# Replacements in a nanobody against a Bacillaceae stress protein

The target was a stress protein from Bacillaceae.

Target sequence: MNFCSNKYKNYPWQHIVFFKFNEKSTNEYEQCLLDVLLSFKKTIPGIIELTAAFNDTDELDRIQGFRLGLQIIFENKQSLIEYAMNPNHLYFQKQLGPVFENAIVVDYPLKYEKKK

Starting nanobody, numbered sequentially along the chain: EVQLVESGGGTVQPGGSLRLSCEVSGTFSRILLMGWDRQAPGKQRELVATIYRDGITFYADSVKGRFAISRDKDKNTVYLEMNNLKPEDTAVYYCDVVTVDSDRGEADDSWGQGTQVTVSS

The two are predicted to dock like this:
């Protein structure tokens, strides 16, 4: 089976995660989790941009219980793969575990279109 | 402004021990983690050890079992106990701190000027 390869597979990659917390969580604990996420910009290589914040939408009926958002742009797909095993990410996962209920994860490459 | 002052470097023989310390002062957001990096001549700076606010630690494989990071509970001071030192540990050691301002969605890292550790006979 032949794949049409993209010769320049080093596109930046968007990584988006929304977190839902269980009943053991507190506002203070969720703040600590946010702090760890924000630190990734300085502790994890290959990040171009990172934002994290609590959900502040006016569309309250669409929250579905997801209170914390994370958005990362990685330099390439390899940086996203290595992020998964980075000690600082594993630390976050360990801290998240006791209060974790669910997450939504969206990953996609950022492919730029040529202007006419 | 954040200031970091490293101390405790010096020259020791192979198998010797040193204790590095670093005091963080100035105006800063919440400290999330503190740590030590090192840079040998002609090499890239590498992570040595990290300690989080809750006391969880990480070590580079090259120093596991020989180095121990700790912090003073009453001060913004971090220590690196270095035991069974080898010539390969010769480097400038930099203390670093990562601070977070979640109201602004910002993080900063700061390093000190470094302290020289030399392991030679």

All structures and binding effects here, however plausible, were computed rather than measured.

## D54M, V100S and S102R

Versus the starting design, the D54M, V100S, S102R candidate was probably an equally good binder. In the nanobody's CDR3, Ser102 had hydrogen-bonded to target Gln31; arginine kept that bond and added a salt bridge to target Asp35. However, Ser100 gave up most of valine's packing against target Asp35, Leu38 and Ser39, and Met54 in CDR2 lost aspartate's hydrogen bond to target Tyr91. The pose shifted, and gains and losses may have cancelled. The starting design was retained.

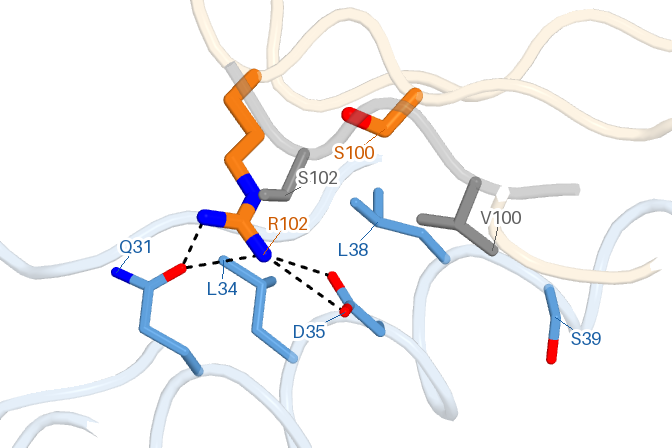
S102R and V100S near target Gln31, Asp35 and Leu38, with old side chains gray, new ones orange and target residues blue. The close-ups each come from a single predicted structure, whose polar contacts are dashed; the text counts only contacts that most of the models share.

## G105N

The calculations indicated that G105N favored complex formation with the target. Gly105 in CDR3 had only grazed target Leu38. Asparagine rested against that leucine and hydrogen-bonded to the backbone of target Ala52, in a strand. An amide suits such a site because it can pair with backbone groups without burying a charge. This apparently outweighed the loss of salt bridges from binder Arg30 and Arg53 to target Asp35. The candidate became the best design so far.

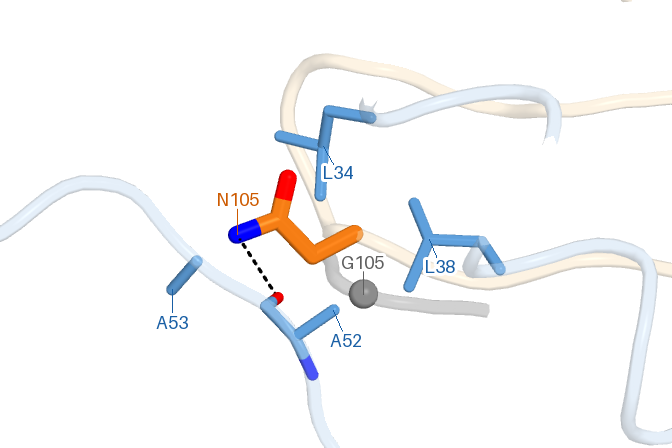
G105N beside target Leu38 and Ala52.

## Y52W, F58L and D108L

With Y52W, F58L and D108L, the nanobody was predicted to bind much more loosely than the best design so far. Tyr52 in CDR2 had hydrogen-bonded to target Asn88 while lying against target Tyr91. Tryptophan touched both, plus target Val36, but lacked the hydroxyl and lost the bond. Leu58 still met target Pro87, whereas Leu108 lost aspartate's faint contact with target Lys42. The missing hydrogen bond was a plausible cause, though not an isolated one. The replacements were dropped.

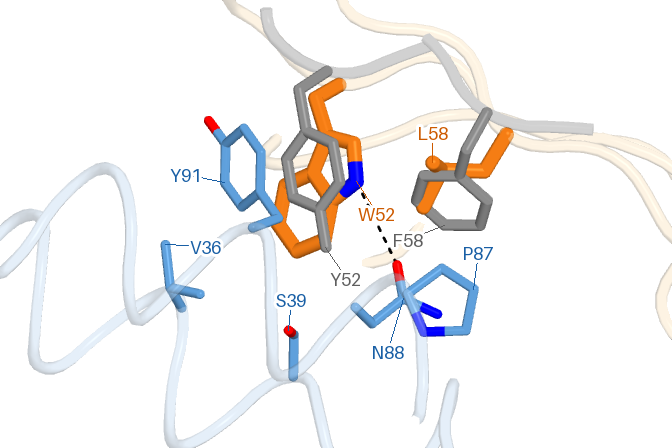
Y52W and F58L near target Pro87, Asn88 and Tyr91.

## R30L, L33I and E106Q

Against the best design so far, the R30L, L33I, E106Q candidate was probably a far weaker binder. It could not be placed reliably on the target and was discarded. In the parent, binder Arg30 had no lasting contact, Leu33 brushed target Thr43 and Asn88, and Glu106 brushed target Leu38. Such light contacts did not explain so large a decline.

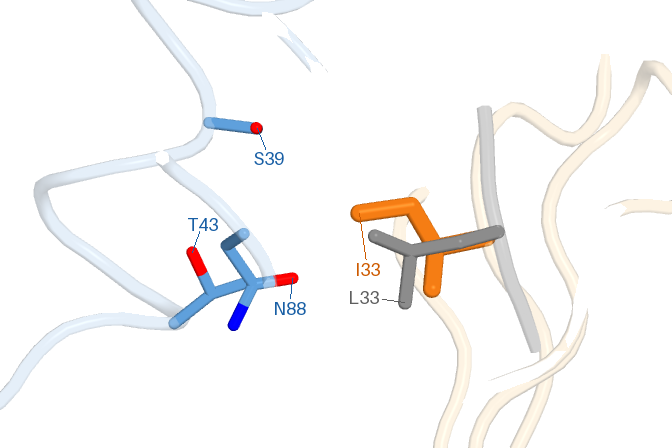
L33I near target Thr43 and Asn88, with the variant laid onto the earlier design's pose.

## S102Y

The calculations indicated that S102Y strongly disfavored complex formation. The binder's Ser102 had hydrogen-bonded to target Gln31 and Asp35, and with tyrosine no dependable pose emerged. Both side chains carry a hydroxyl, but tyrosine holds it at the far end of a rigid ring, which probably fitted poorly against this polar stretch of helix. Serine stayed.

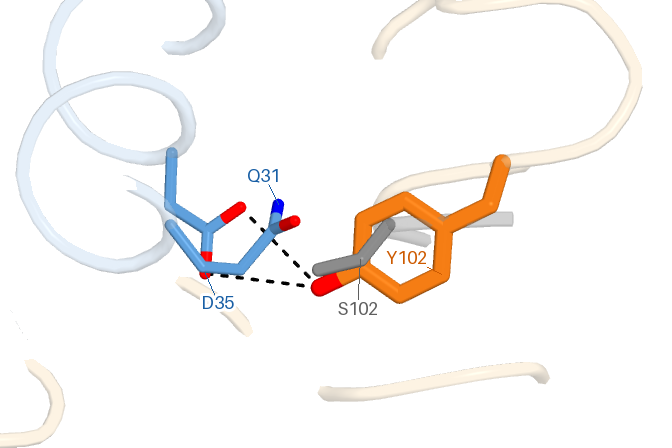
S102Y beside target Gln31 and Asp35.

## L32Y, D54L and S102H

Together, L32Y, D54L and S102H were predicted to loosen binding greatly. The complex was too uncertain for new contacts to be read. Binder Leu32, which had leaned on target Val36, became bulkier; Leu54 could not reproduce aspartate's hydrogen bond to target Tyr91; and position 102 again received a ring. Any of these might have been responsible, and none was kept.

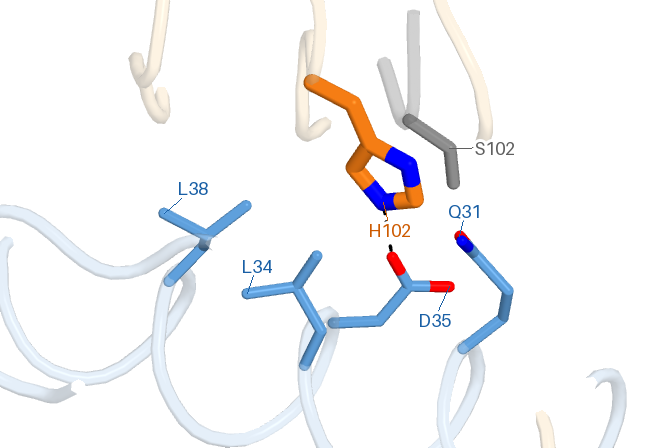
S102H near target Gln31, Asp35 and Leu38.

## L32E, I56V and N105D

The L32E, I56V, N105D candidate was probably a much weaker binder than the best design so far. It had no trustworthy pose and was set aside. Binder Glu32 put a charge where leucine had met target Val36, and Val56 shortened a side chain touching target Tyr91 and Lys94. Aspartate also lacks the side-chain hydrogen-bond donor that binder Asn105 may have offered to target Ala52. The new negative charges, on a face that met acidic target Asp35, were reasonable suspects.

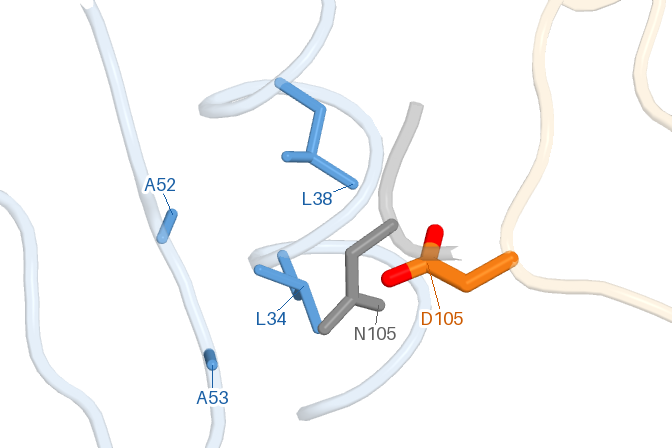
N105D near target Leu38 and Ala52, with the variant superposed on the earlier design's pose.

## S102T

In the calculations, S102T disfavored complex formation. Threonine touched target Gln31 but lost serine's hydrogen bonds to both Gln31 and Asp35. Binder Val100 also slipped off target Leu38, although binder Arg30 regained its salt bridge and Phe58 reached target Tyr91. The extra methyl group may have kept the hydroxyl from facing its partners. Serine was again retained.

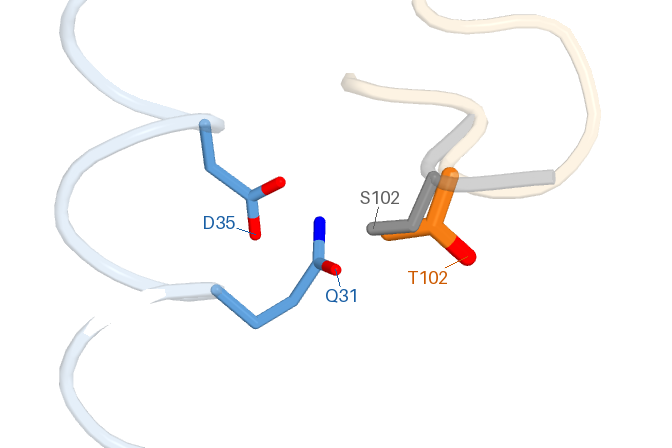
S102T beside target Gln31 and Asp35.

## Y52R, I56V and N105D

With Y52R, I56V and N105D, the nanobody was expected to bind far more loosely. No credible complex was obtained. Binder Arg52 removed the ring and hydroxyl that had engaged target Tyr91 and Asn88, Val56 trimmed another contact with Tyr91, and Asp105 placed a charge beside target Leu38 and Ala52. Both CDR2 and CDR3 were altered, so blame could not be divided. Nothing was carried forward.

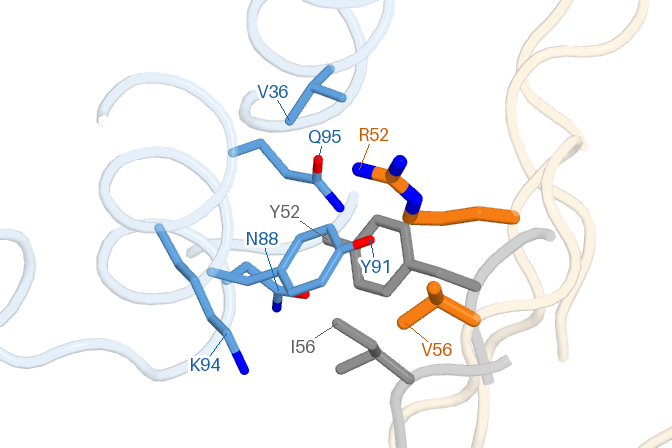
Y52R and I56V near target Asn88, Tyr91 and Lys94.

## L32I, R53F and V100I

Versus the best design so far, the L32I, R53F, V100I candidate was probably the stronger binder. Binder Ile100 kept valine's contacts with target Asp35 and Leu38 and extended to Ser39. Position 32 in CDR1 moved its contact from target Val36 to Asp35. Phe53 lightly touched target Cys32, Val36 and Tyr91, where arginine had held no stable contact. Binder Arg30 also recovered its salt bridge, and Leu33 settled against target Thr43. Fuller nonpolar coverage of the helix likely helped, and the replacements were carried forward as a set.

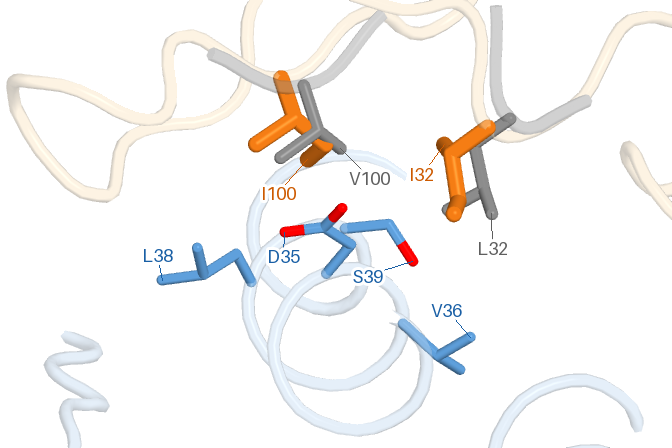
V100I and L32I against target Asp35, Val36, Leu38 and Ser39.

## R30Y, L33F and F58Y

The calculations indicated that R30Y, L33F and F58Y together disfavored complex formation. Binder Tyr30 exchanged arginine's salt bridge with target Asp35 for a hydrogen bond and packing. Phe33 spanned target Thr43 and Asn88, and Tyr58 stayed on target Pro87. New contacts appeared elsewhere, but binder Val98 left target Ser39 and Lys42, and Ile100 left Leu38. The CDR1 rings may have displaced CDR3 from its seat. The candidate was not kept.

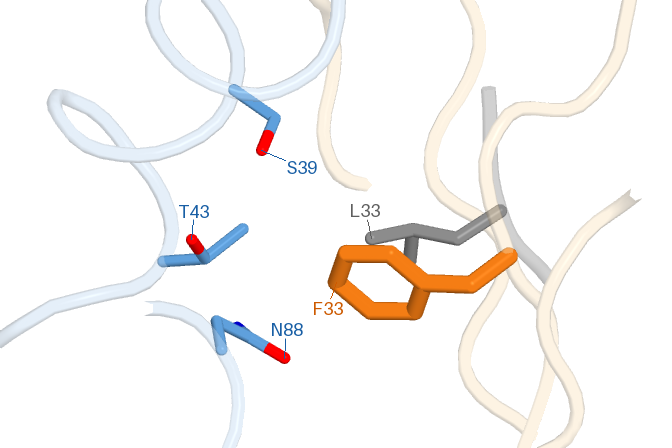
L33F near target Ser39, Thr43 and Asn88.

## D109S

With D109S, the nanobody was predicted to bind about as tightly as the best design so far. Serine in CDR3 kept contact with target Lys42 but lost aspartate's salt bridge to it. That ion pair evidently contributed little, perhaps because water competes well for exposed charges. Aspartate remained.

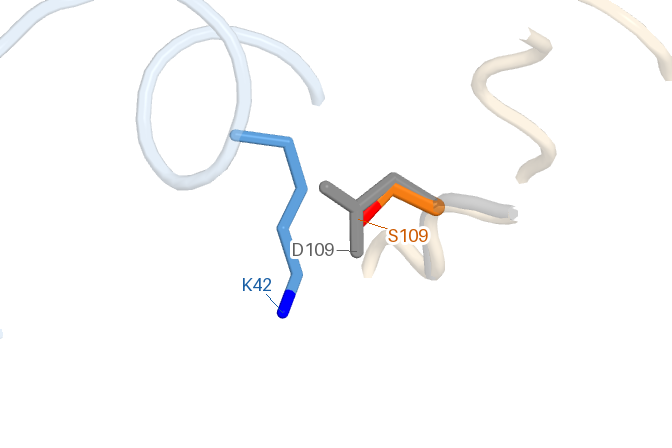
D109S beside target Lys42.

## D103E

The D103E candidate was probably as good a binder as the best design so far. Neither aspartate nor the longer glutamate at this CDR3 position held a persistent contact with the target, consistent with a neutral result. The replacement was not adopted.

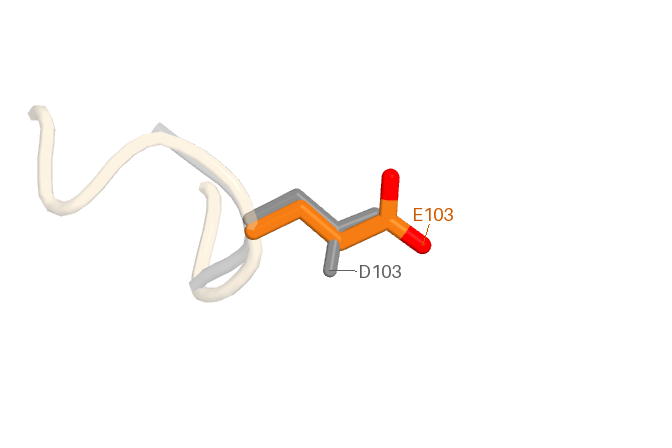
D103E, with no target residue close enough to be drawn.

## F58Y, S102R and D109S

The calculations indicated that F58Y, S102R and D109S together were roughly neutral toward complex formation. Binder Ser102 now only skimmed target Gln31 and Asp35, whereas arginine lay along Gln31 and formed a salt bridge with Asp35. Tyr58 preserved the contact with target Pro87. Possibly offsetting the gain, Ser109 gave up the salt bridge to target Lys42, and binder Asn105 lost its packing against target Leu38. The best design so far stood.

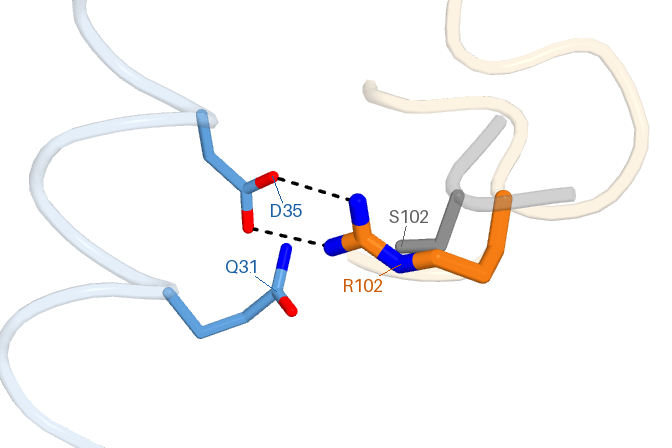
S102R beside target Gln31 and Asp35.

## Y52N, S102F and D108E

Combining Y52N, S102F and D108E was predicted to make binding much looser. The model found no convincing pose. Binder Asn52 lacked the ring that had rested on target Tyr91, Phe102 brought a ring to target Gln31 and Asp35, and Glu108 lengthened a residue that had scarcely reached target Lys42. The first two echoed earlier setbacks, but neither was isolated here. All were discarded.

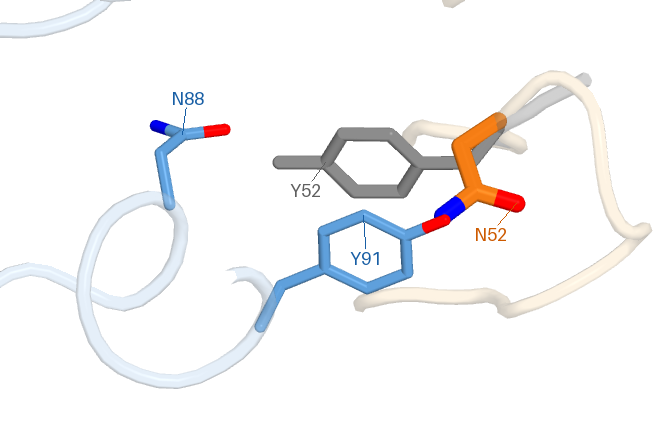
Y52N near target Asn88 and Tyr91, with the variant overlaid on the earlier design's pose.

## I56V, F58Y and S102R

Versus the best design so far, the I56V, F58Y, S102R candidate was probably the stronger binder. Binder Val56 and Tyr58 maintained their predecessors' contacts with target Tyr91 and Pro87. Arg102 again replaced serine's faint touch with packing against target Gln31 and a salt bridge to Asp35, while Asn105 this time stayed on Leu38. A flexible, positive side chain suits that acidic site, but earlier combinations containing S102R had been neutral, so arginine could not take sole credit. This became the best design so far.

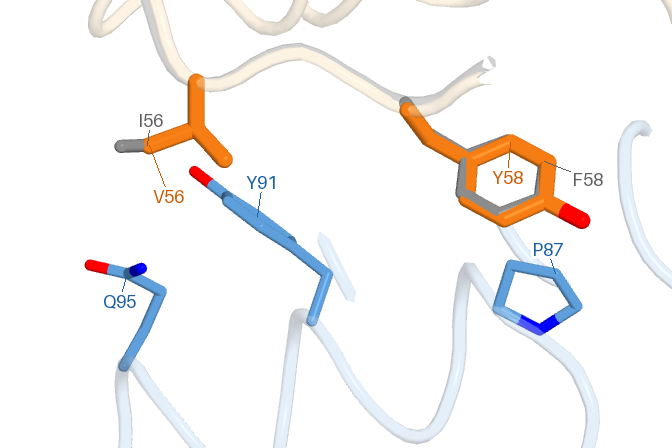
I56V and F58Y near target Pro87, Tyr91 and Gln95.

## L33I, Y52H and V98L

The calculations indicated that L33I, Y52H and V98L strongly disfavored complex formation. Binder His52 stayed against target Tyr91 but lost the hydrogen bond to Asn88, and Tyr58 came away from target Pro87. Ile33 only brushed target Thr43, while Leu98 kept valine's contacts with target Ser39 and Lys42. A weakened CDR2 grip was one plausible explanation. The candidate was dropped.

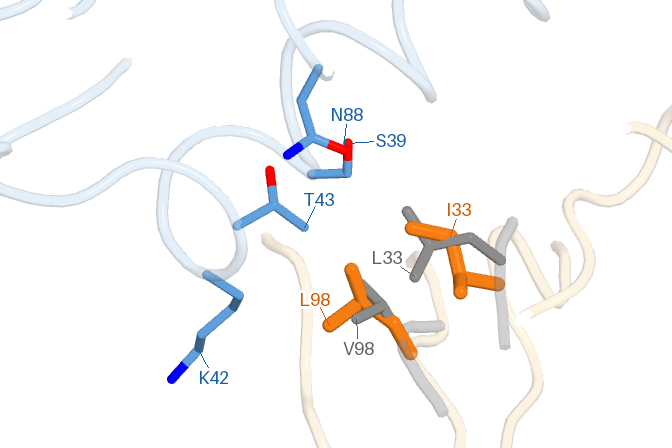
V98L and L33I near target Ser39, Lys42 and Thr43.

## A107N

With A107N, the nanobody was predicted to bind far more loosely. Ala107 in CDR3 had sat lightly against target Leu38, Ser39 and Lys42, whereas asparagine made no lasting contact. Binder Asn105 lost both its packing against Leu38 and its bond to the target's Ala52 backbone, which a new backbone hydrogen bond from binder Val97 to Lys42 did not offset. The larger, polar side chain probably rearranged the loop. Alanine was kept.

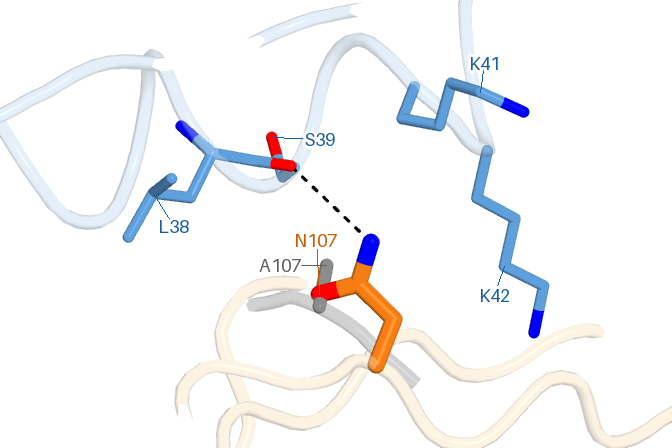
A107N near target Leu38, Ser39 and Lys42.

## The final design and the target's preferences

The best design overall carried L32I, R53F, I56V, F58Y, V100I, S102R and G105N. It was predicted to bind far better than the start, with a confidently modelled interface.

Final sequence: EVQLVESGGGTVQPGGSLRLSCEVSGTFSRIILMGWDRQAPGKQRELVATIYFDGVTYYADSVKGRFAISRDKDKNTVYLEMNNLKPEDTAVYYCDVVTIDRDRNEADDSWGQGTQVTVSS

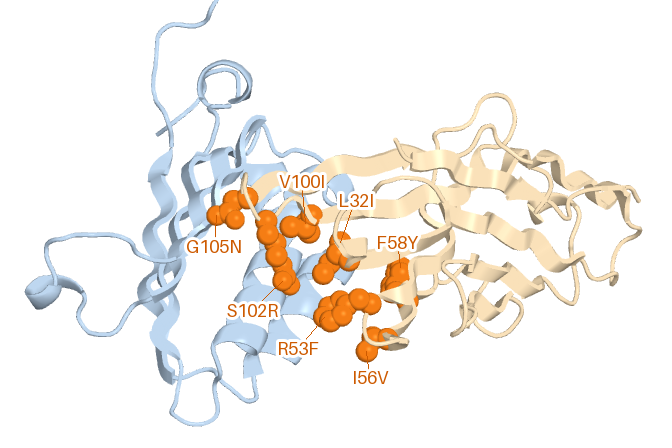
The final complex, with the target pale blue, the binder pale orange and side chains that differ from the start shown as orange spheres.

Along the target helix from Gln31 to Thr43, the predictions favored aliphatic binder side chains (Ile32, Leu33, Val98 and Ile100), with Arg30 and Arg102 pairing with target Asp35. At the neighboring strand they favored an amide, binder Asn105, bonded to the Ala52 backbone, with a small residue at 107 apparently preserving that arrangement.

Around target Pro87, Asn88 and Tyr91, the favored designs combined packing from binder Val56 and Tyr58 with hydrogen bonds from Tyr52 and Asp54. Binder positions 103 and 109 tolerated the replacements tried.

The predictions argued against rings or threonine at binder position 102 and asparagine at 107. They also disfavored every candidate that replaced Tyr52 or Leu33, or put aspartate at 105, although those replacements were only examined alongside others.